# A nanobody against an HTH cro/C1-type domain

A leucine near the end of a helix, its greasy side chain next door to a charged glutamate, marks the binding site on this bacterial HTH cro/C1-type domain-containing protein.

Target sequence: MHLKKIIQLVKDRRESLQVTQEALAELSGVGLRTLKQFESGKGNPTLSTVQHIADALGMEVTLTIKDLRTDQ

Starting nanobody (VHH) sequence: QVQLQESGGGLVAAGGSLRLSCAASGNLSLFFAMGWYRQAPGKERELVASINIWRDTDYADSVKGRFTISRDNAKNTVYLAMASLKPEDTAVYYCAAAGAAGARRRRLDESSYQYWGQGTQVTVSS

Modelled complex:
Amino acid sequence: MHLKKIIQLVKDRRESLQVTQEALAELSGVGLRTLKQFESGKGNPTLSTVQHIADALGMEVTLTIKDLRTDQ
Amino acid sequence: QVQLQESGGGLVAAGGSLRLSCAASGNLSLFFAMGWYRQAPGKERELVASINIWRDTDYADSVKGRFTISRDNAKNTVYLAMASLKPEDTAVYYCAAAGAAGARRRRLDESSYQYWGQGTQVTVSS
């Protein structure tokens, strides 16, 4: 999953909950400037930053093992 | 400072319906959780319903299936729709809010709510 897709998932979740960027900054403990940069795609977010944002929105950041099998 | 103002209380016959509203003076999306509590004469205040910012809800067993809590962050308002009202539902109903700081879990205890309205009386006649 590309960073752009992660950003869009977070933005869509925030908007669906009717949460402003200002409110998300308060809820997540991430600075408003950092959050705006994240959502615009211009930041270089740490995993910790993404995790704090996700936690505030009731989302979880996980890793999965790729299924490399191509048989059907 | 954040202020909460309840409205919509009153006298209603058993089996009737009411909708309570709680207007917040600040941005409602700054509150992780909102709740409705009630206190009948001679009883301790009890949780009726709560809703968090993710719209997960929790209800007291005595009101499940009859009451519905909702929040509208754009209008800075939380609602309690009450149906099939019983005389036992007679109480003062309080709106409460828990800020963004603190534990994030489905059910918060009463002490986690920092902001309280002044209450609205609901009376259900038999």

The leucine is Leu27, and the glutamate Glu26. At the start, the binder's CDR3 loop meets the target's Leu27, and CDR1 lies against Ala23 and Glu26. CDR2 spans the target's Ser16 to Val19 and Ala56 to Gly58, while the binder's framework Asn73 reaches Leu17 and Gln18.

All structures here are models, and every gain, loss or tie in binding is computed rather than measured. Each candidate is made from, and compared with, the best design so far, called the parent. Changes are always in the binder, whose numbering is sequential rather than an antibody scheme.

## Ile53Thr and Arg104His

In CDR2, Ile53 rests on the target's Val19. In CDR3, Arg104 lies against the target's Leu27 and hydrogen-bonds to its backbone. With both replaced, predicted binding is about the same, and the parent stays.

Thr53 shifts to the target's Leu27, while His104 finds no lasting partner. The binder's Trp54 and Arg55 lose backbone hydrogen bonds, but Leu30 and Trp54 gain packing, which may offset the losses.

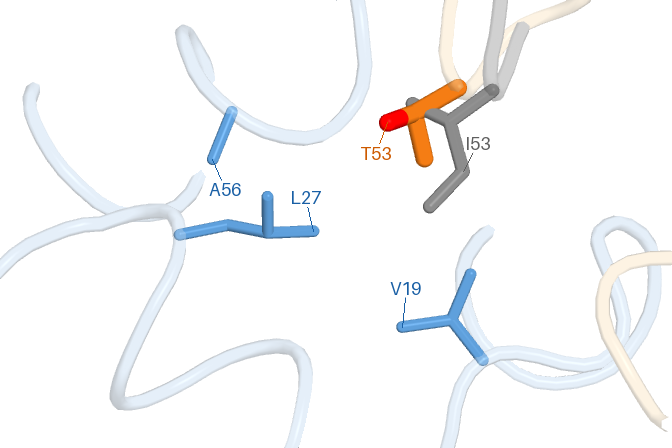
Ile53Thr is shown with the target's Val19, Leu27 and Ala56, with the old side chain gray, the new one orange and target residues blue. Only one of the repeated predictions is pictured each time, with dashes for its possible hydrogen bonds; only those that persist from model to model count as bonds in the text.

## Ile53Val and Arg55Tyr

Ile53, on the target's Val19, is shortened by a carbon. Arg55, also in CDR2, lies on the target's Leu17 and hydrogen-bonds to Gln18 and the Ser16 backbone. Predicted binding is stronger, and this candidate becomes the parent.

Tyr55 covers the target's Leu17 and bonds to its backbone, while Val53 only grazes the surface. The binder's Ser29 gains a hydrogen bond to the target's Glu26, although Arg104 lets go of Leu27. An aromatic ring plausibly suits a leucine better than arginine does, but neither change is tested alone.

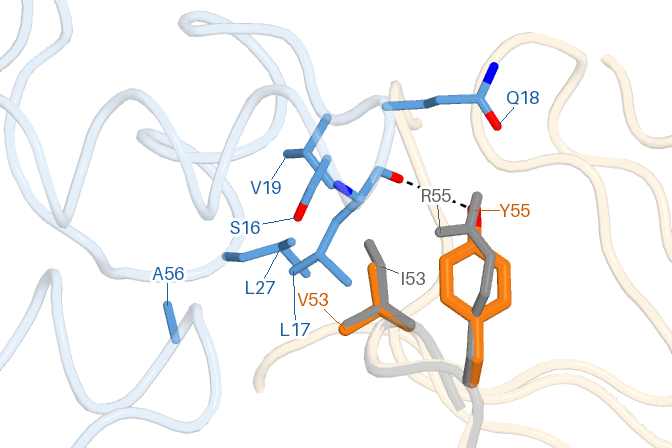
Arg55Tyr and Ile53Val appear with the target's Ser16 to Val19, Leu27 and Ala56.

## Leu30Ile and Trp54Asp

Leu30 in CDR1 sits against the target's Val19 and Ala23. Trp54 in CDR2 covers the target's Ala56, Leu57 and Gly58 and hydrogen-bonds to the Ala56 backbone. The candidate is a far poorer predicted binder and is dropped.

No reliable binding pose emerges. Exchanging a broad indole for a small carboxylate on a nonpolar patch is the likelier cause, although Leu30Ile accompanies it.

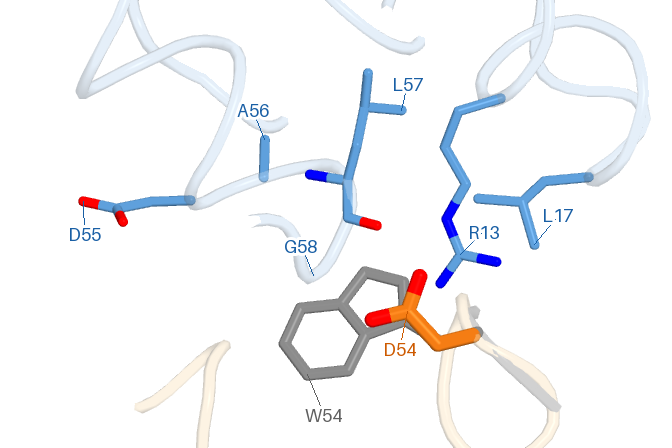
Trp54Asp is laid onto the parent's pose, near the target's Ala56, Leu57 and Gly58.

## Leu28Met and Tyr55Glu

Leu28 in CDR1 only brushes the target's Glu26, whereas Tyr55 holds the side chain and backbone of the target's Leu17. Predicted affinity is much lower, so the parent is kept.

Met28 is as marginal as the leucine was, and Glu55 keeps no steady contact. The loss probably lies at position 55, since a carboxylate covers a leucine poorly and cannot donate a hydrogen bond to a carbonyl.

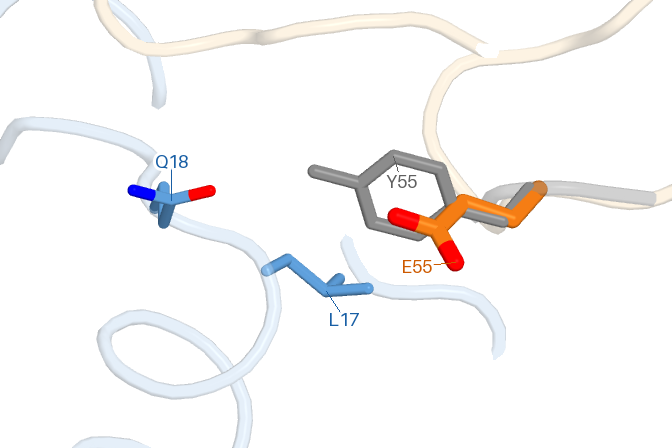
Tyr55Glu is drawn beside the target's Leu17 and Gln18.

## Met34Leu and Ala100Pro

Met34 in CDR1 has no persistent contact with the target, and Ala100 in CDR3 lightly touches the target's Glu26 and Leu27. This pair comes out far behind in the prediction and is discarded.

The complex cannot be modelled with confidence, and the contacts do not say why. Either change could disturb loop shape, one through internal packing and the other by restricting the backbone.

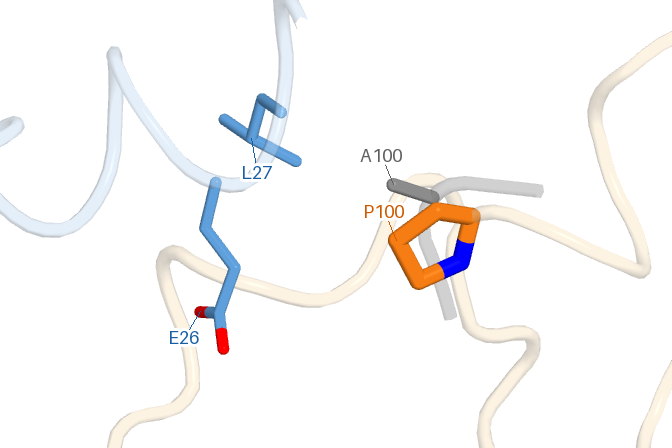
Ala100Pro is superposed on the parent's pose, by the target's Glu26 and Leu27.

## Leu30Ile and Val53Ile

Leu30 contacts the target's Val19 and Ala23, while Val53 skims Leu17, Val19, Leu27 and Ala56. Making both isoleucine leaves predicted affinity essentially level, and the parent stands.

Ile30 now meets the target's Ala23 and Leu27, and Ile53 meets Val19 and Leu27. Similar aliphatic groups seem to share out the same surface differently. This tolerance of Ile30 also points to Asp54 in the earlier loss.

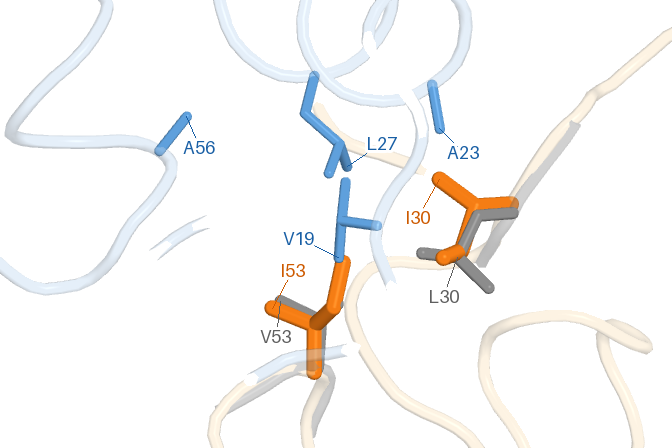
Leu30Ile and Val53Ile are shown among the target's Val19, Ala23, Leu27 and Ala56.

## Trp54Phe and Tyr55Ile

Trp54 lies across the target's Ala56 to Gly58 and Tyr55 on its Leu17, each with a hydrogen bond to backbone. Predicted binding is far weaker, and neither change is kept.

The model finds no convincing placement. Both replacements are hydrophobic, but they are smaller and lack hydrogen-bond donors in their side chains, suggesting that nonpolar character alone is insufficient here.

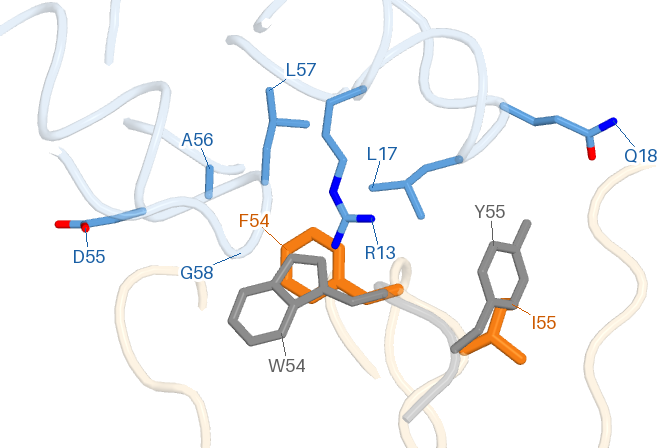
Trp54Phe and Tyr55Ile appear with the target's Leu17, Gln18 and Ala56 to Gly58.

## Leu30Tyr and Val53Ile

Leu30, against the target's Val19 and Ala23, becomes aromatic, and the lightly engaged Val53 again becomes isoleucine. The result is a much poorer predicted binder, leaving the parent in place.

Tyr30 retains only the target's Ala23, Ile53 makes glancing contacts, and the binder's Ser29 loses a hydrogen bond to the target's Glu26. Trp54 gains one to the target's Leu57 backbone, apparently too little to compensate. Because this candidate differs from the level Ile30/Ile53 design only at position 30, tyrosine is implicated, probably through its bulk.

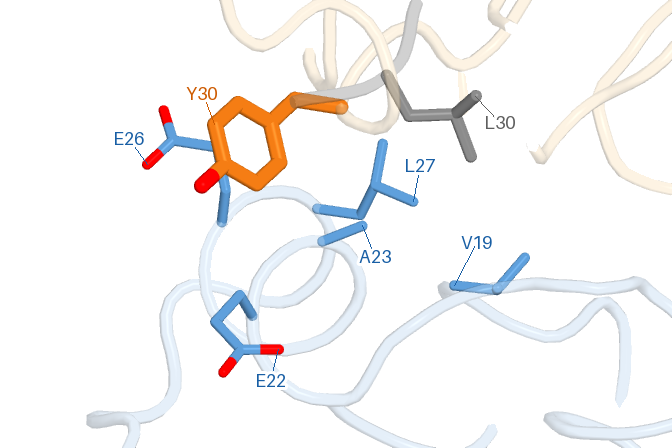
Leu30Tyr is shown with the target's Val19, Glu22, Ala23, Glu26 and Leu27.

## Leu28Tyr and Ala100Pro

Leu28 grazes the target's Glu26, and Ala100 grazes both Glu26 and Leu27. The candidate comes out ahead in the prediction and takes over as parent.

Tyr28 remains peripheral, but Pro100 presses against the target's Glu26 and Leu27. The binder's Phe32, Val53 and Ala103 also close in on Leu27. Proline may supply nonpolar surface while steadying CDR3, though Tyr28 could contribute. Since proline is accommodated here, suspicion for the earlier setback shifts to Met34Leu.

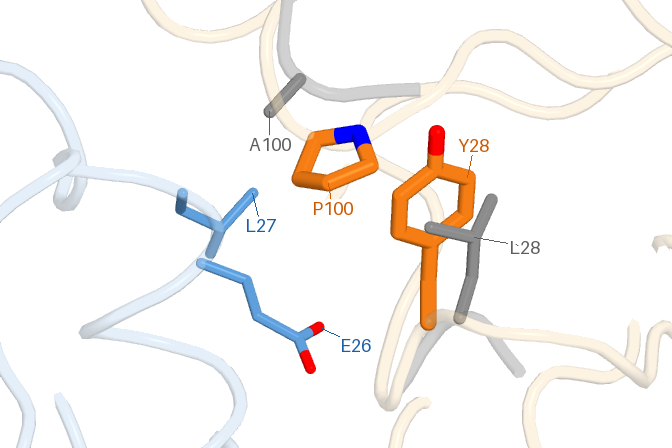
Ala100Pro and Leu28Tyr are drawn with the target's Glu26 and Leu27.

## Ser29Ile and Tyr55Trp

Ser29 in CDR1 sits on the target's Ala23 and hydrogen-bonds to Glu26 through both backbone and side chain. Tyr55 still holds the target's Leu17. Predicted affinity falls sharply, and the changes are set aside.

No dependable pose remains. Isoleucine removes the hydroxyl that suits a glutamate, and tryptophan may not fit where tyrosine does; their effects cannot be separated.

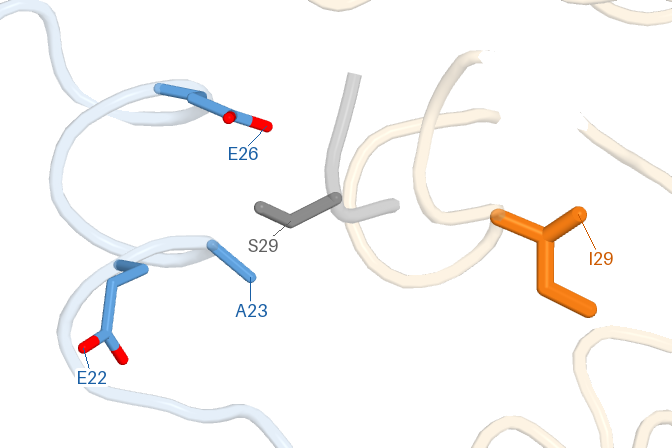
Ser29Ile is placed on the parent's pose, beside the target's Glu22, Ala23 and Glu26.

## Ser29Lys and Trp54His

Ser29 bonds to the target's Glu26 and touches Ala23, while Trp54 covers Ala56 to Gly58. With lysine and histidine in their places, predicted binding is much weaker, and the parent is retained.

The docking is too uncertain to interpret. Lysine could in principle pair with glutamate, but may be too long for the serine's place. Histidine keeps a ring NH while giving up much of tryptophan's surface.

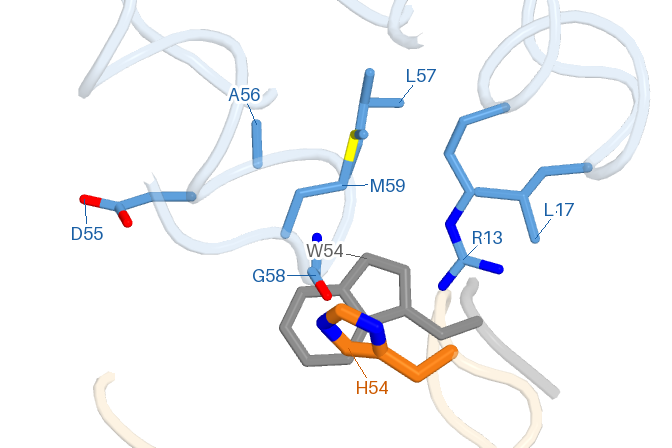
Trp54His is overlaid on the parent's pose, near the target's Leu17 and Ala56 to Met59.

## Leu30Val and Gly102Ala

Leu30 rests on the target's Val19 and Ala23, and Gly102 in CDR3 makes no steady contact. Predicted affinity is higher, making this the new parent.

Val30 packs against the target's Ala23 and Leu27, and its backbone hydrogen-bonds to Glu26. A shorter side chain may let CDR1 settle closer, consistent with the poor showing of tyrosine. Ala102 still has no stable partner, although it could help by stiffening its loop.

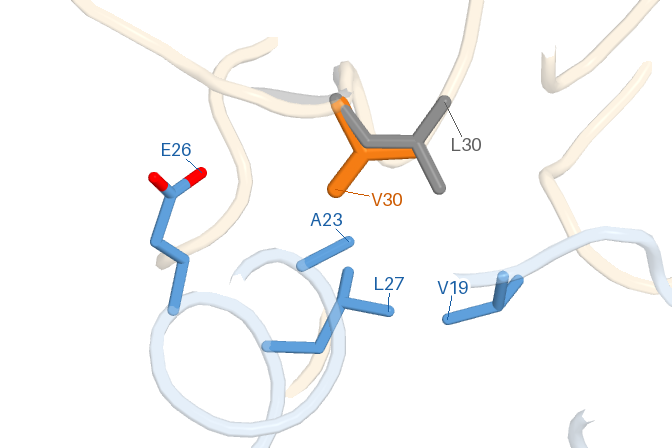
Leu30Val is shown against the target's Val19, Ala23, Glu26 and Leu27.

## Tyr28Arg and Tyr55Met

Tyr28 is at the fringe of the target's Glu26, while Tyr55 packs against and bonds to the target's Leu17. This candidate is a poorer predicted binder and goes no further.

Arg28 still only brushes Glu26, despite its opposite charge, and Met55 has no lasting contact. Losing the hold on Leu17 is the likelier cost, as methionine offers neither a flat ring nor a hydroxyl.

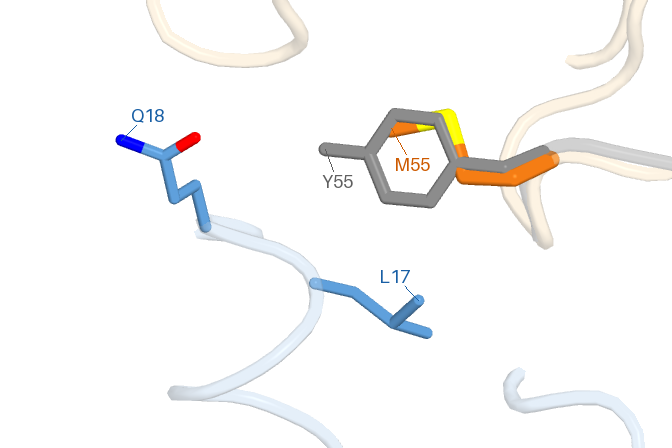
Tyr55Met appears next to the target's Leu17 and Gln18.

## Tyr28Lys and Trp54Asp

Tyr28 makes slight contact with the target's Glu26, and Trp54 spreads over its Ala56 to Gly58. In the prediction the pair comes out far behind, so the parent is unchanged.

Once more, a design with Asp54 has no trustworthy pose. The same result with a different companion change strengthens the inference that the tryptophan matters.

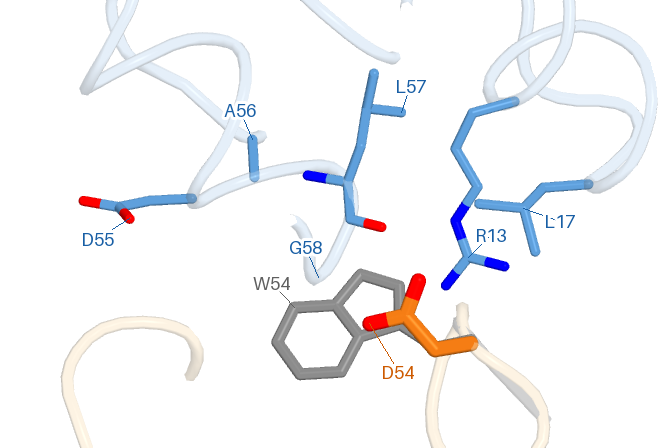
Trp54Asp is set on the parent's pose, with the target's Arg13, Leu17 and Asp55 to Gly58.

## Tyr55Arg and Arg104His

Tyr55 engages the target's Leu17. Arg104, in this parent, hydrogen-bonds to the backbone of the target's Glu26 and Leu27 and lies against Ser28. Predicted binding is weaker, and both original residues stay.

Arg55 recovers its starting contacts with the target's Ser16, Leu17 and Gln18. His104 only skims the target's Leu27 and Ser28, and the binder's Ala103 slips off Leu27. Histidine is probably too short to reach the carbonyls at the helix end. It was tolerated in the first candidate, so the cost may depend on the surrounding loop or come from losing Tyr55.

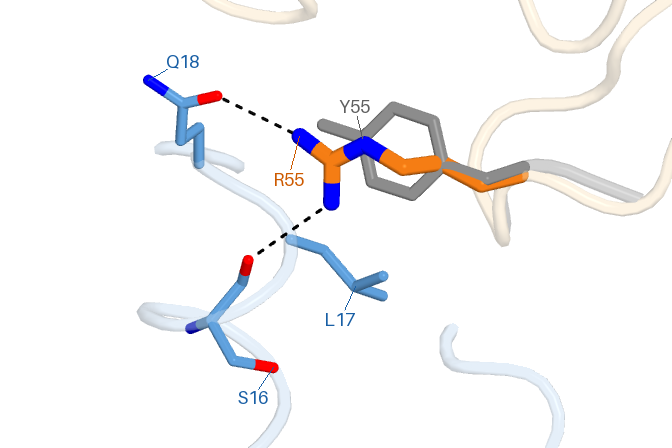
Tyr55Arg is drawn with the target's Ser16, Leu17 and Gln18.

## Val53Pro and Arg104Glu

Val53 packs against the target's Leu27, and Arg104 bonds to the backbone of Glu26 and Leu27. Predicted affinity is far lower, and the candidate is abandoned.

No clear binding arrangement is found. Glutamate would face carbonyl oxygens and an acidic neighbor with nothing to donate, while proline could distort CDR2.

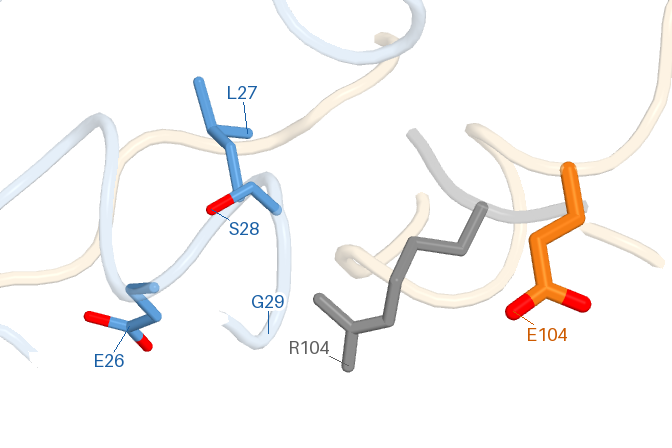
Arg104Glu is shown by the target's Glu26, Leu27, Ser28 and Gly29.

## Ser29Ile and Phe32Met

Ser29 contacts the target's Ala23 and bonds to Glu26, while Phe32, also in CDR1, leans on the target's Leu27. The design is a far poorer predicted binder, and the parent remains.

Its pose is unresolved, as with the earlier Ile29 candidate. The missing hydroxyl is a plausible common cause, so the separate importance of Phe32 stays uncertain.

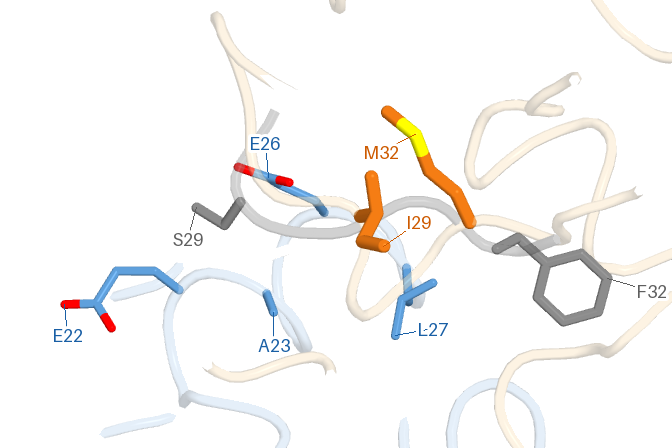
Ser29Ile and Phe32Met are laid onto the parent's pose, near the target's Ala23, Glu26 and Leu27.

## Ser29His and Arg104Glu

Ser29 hydrogen-bonds to the target's Glu26, and Arg104 to the backbone of Glu26 and Leu27. Predicted binding is much weaker, and neither change is carried forward.

The model cannot place this binder reliably. Histidine may crowd the serine's position, and glutamate reverses the charge at 104; either could be enough.

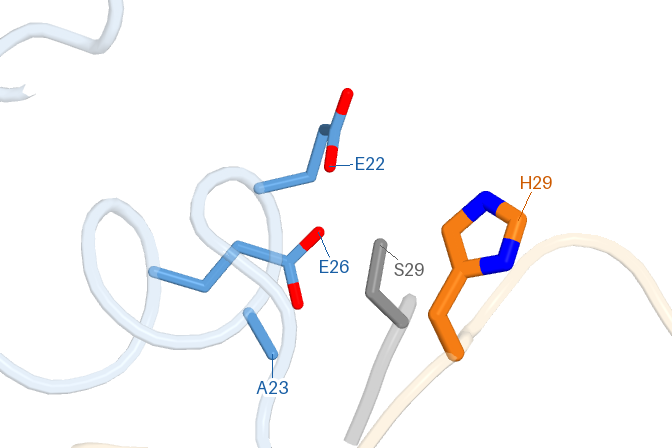
Ser29His is superposed on the parent's pose, with the target's Glu22, Ala23 and Glu26.

## The final design

The best design is the one produced by Leu30Val and Gly102Ala, which also inherits Ile53Val, Arg55Tyr, Leu28Tyr and Ala100Pro. Its predicted binding is far stronger than that of the starting nanobody, and its interface is modelled with confidence.

Final sequence: QVQLQESGGGLVAAGGSLRLSCAASGNYSVFFAMGWYRQAPGKERELVASINVWYDTDYADSVKGRFTISRDNAKNTVYLAMASLKPEDTAVYYCAAAGPAAARRRRLDESSYQYWGQGTQVTVSS

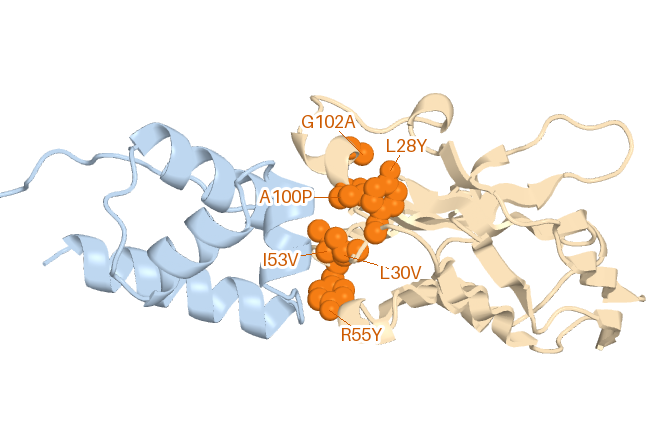
The whole final complex has the target in pale blue and the binder in pale orange, with side chains that differ from the start as orange spheres.

## What this target wants from a binder

The predictions favor a close nonpolar enclosure of the target's Leu27, built from the binder's Val30, Phe32, Val53, Pro100 and Ala103. Compact aliphatic side chains suit positions 30 and 53, and proline suits position 100.

Around this center they favor well-placed hydrogen-bond donors. The binder's small Ser29 and the backbone of Val30 meet the target's Glu26, while the long Arg104 reaches the helix-end backbone. Aromatic side chains that also donate hydrogen bonds hold the flank: Trp54 on the target's Ala56 to Gly58, and Tyr55 on Leu17, supported by the framework's Asn73. The binder's positions 28 and 102 contribute little direct contact.

The predictions disfavor a bulky ring at binder position 30, larger residues at 29, and acidic residues at 54, 55 or 104. Every candidate that replaces Trp54 or Tyr55 comes out behind, and Met34Leu and Val53Pro are also suspect. Because the changes come in pairs, most of these preferences for single positions remain inferences.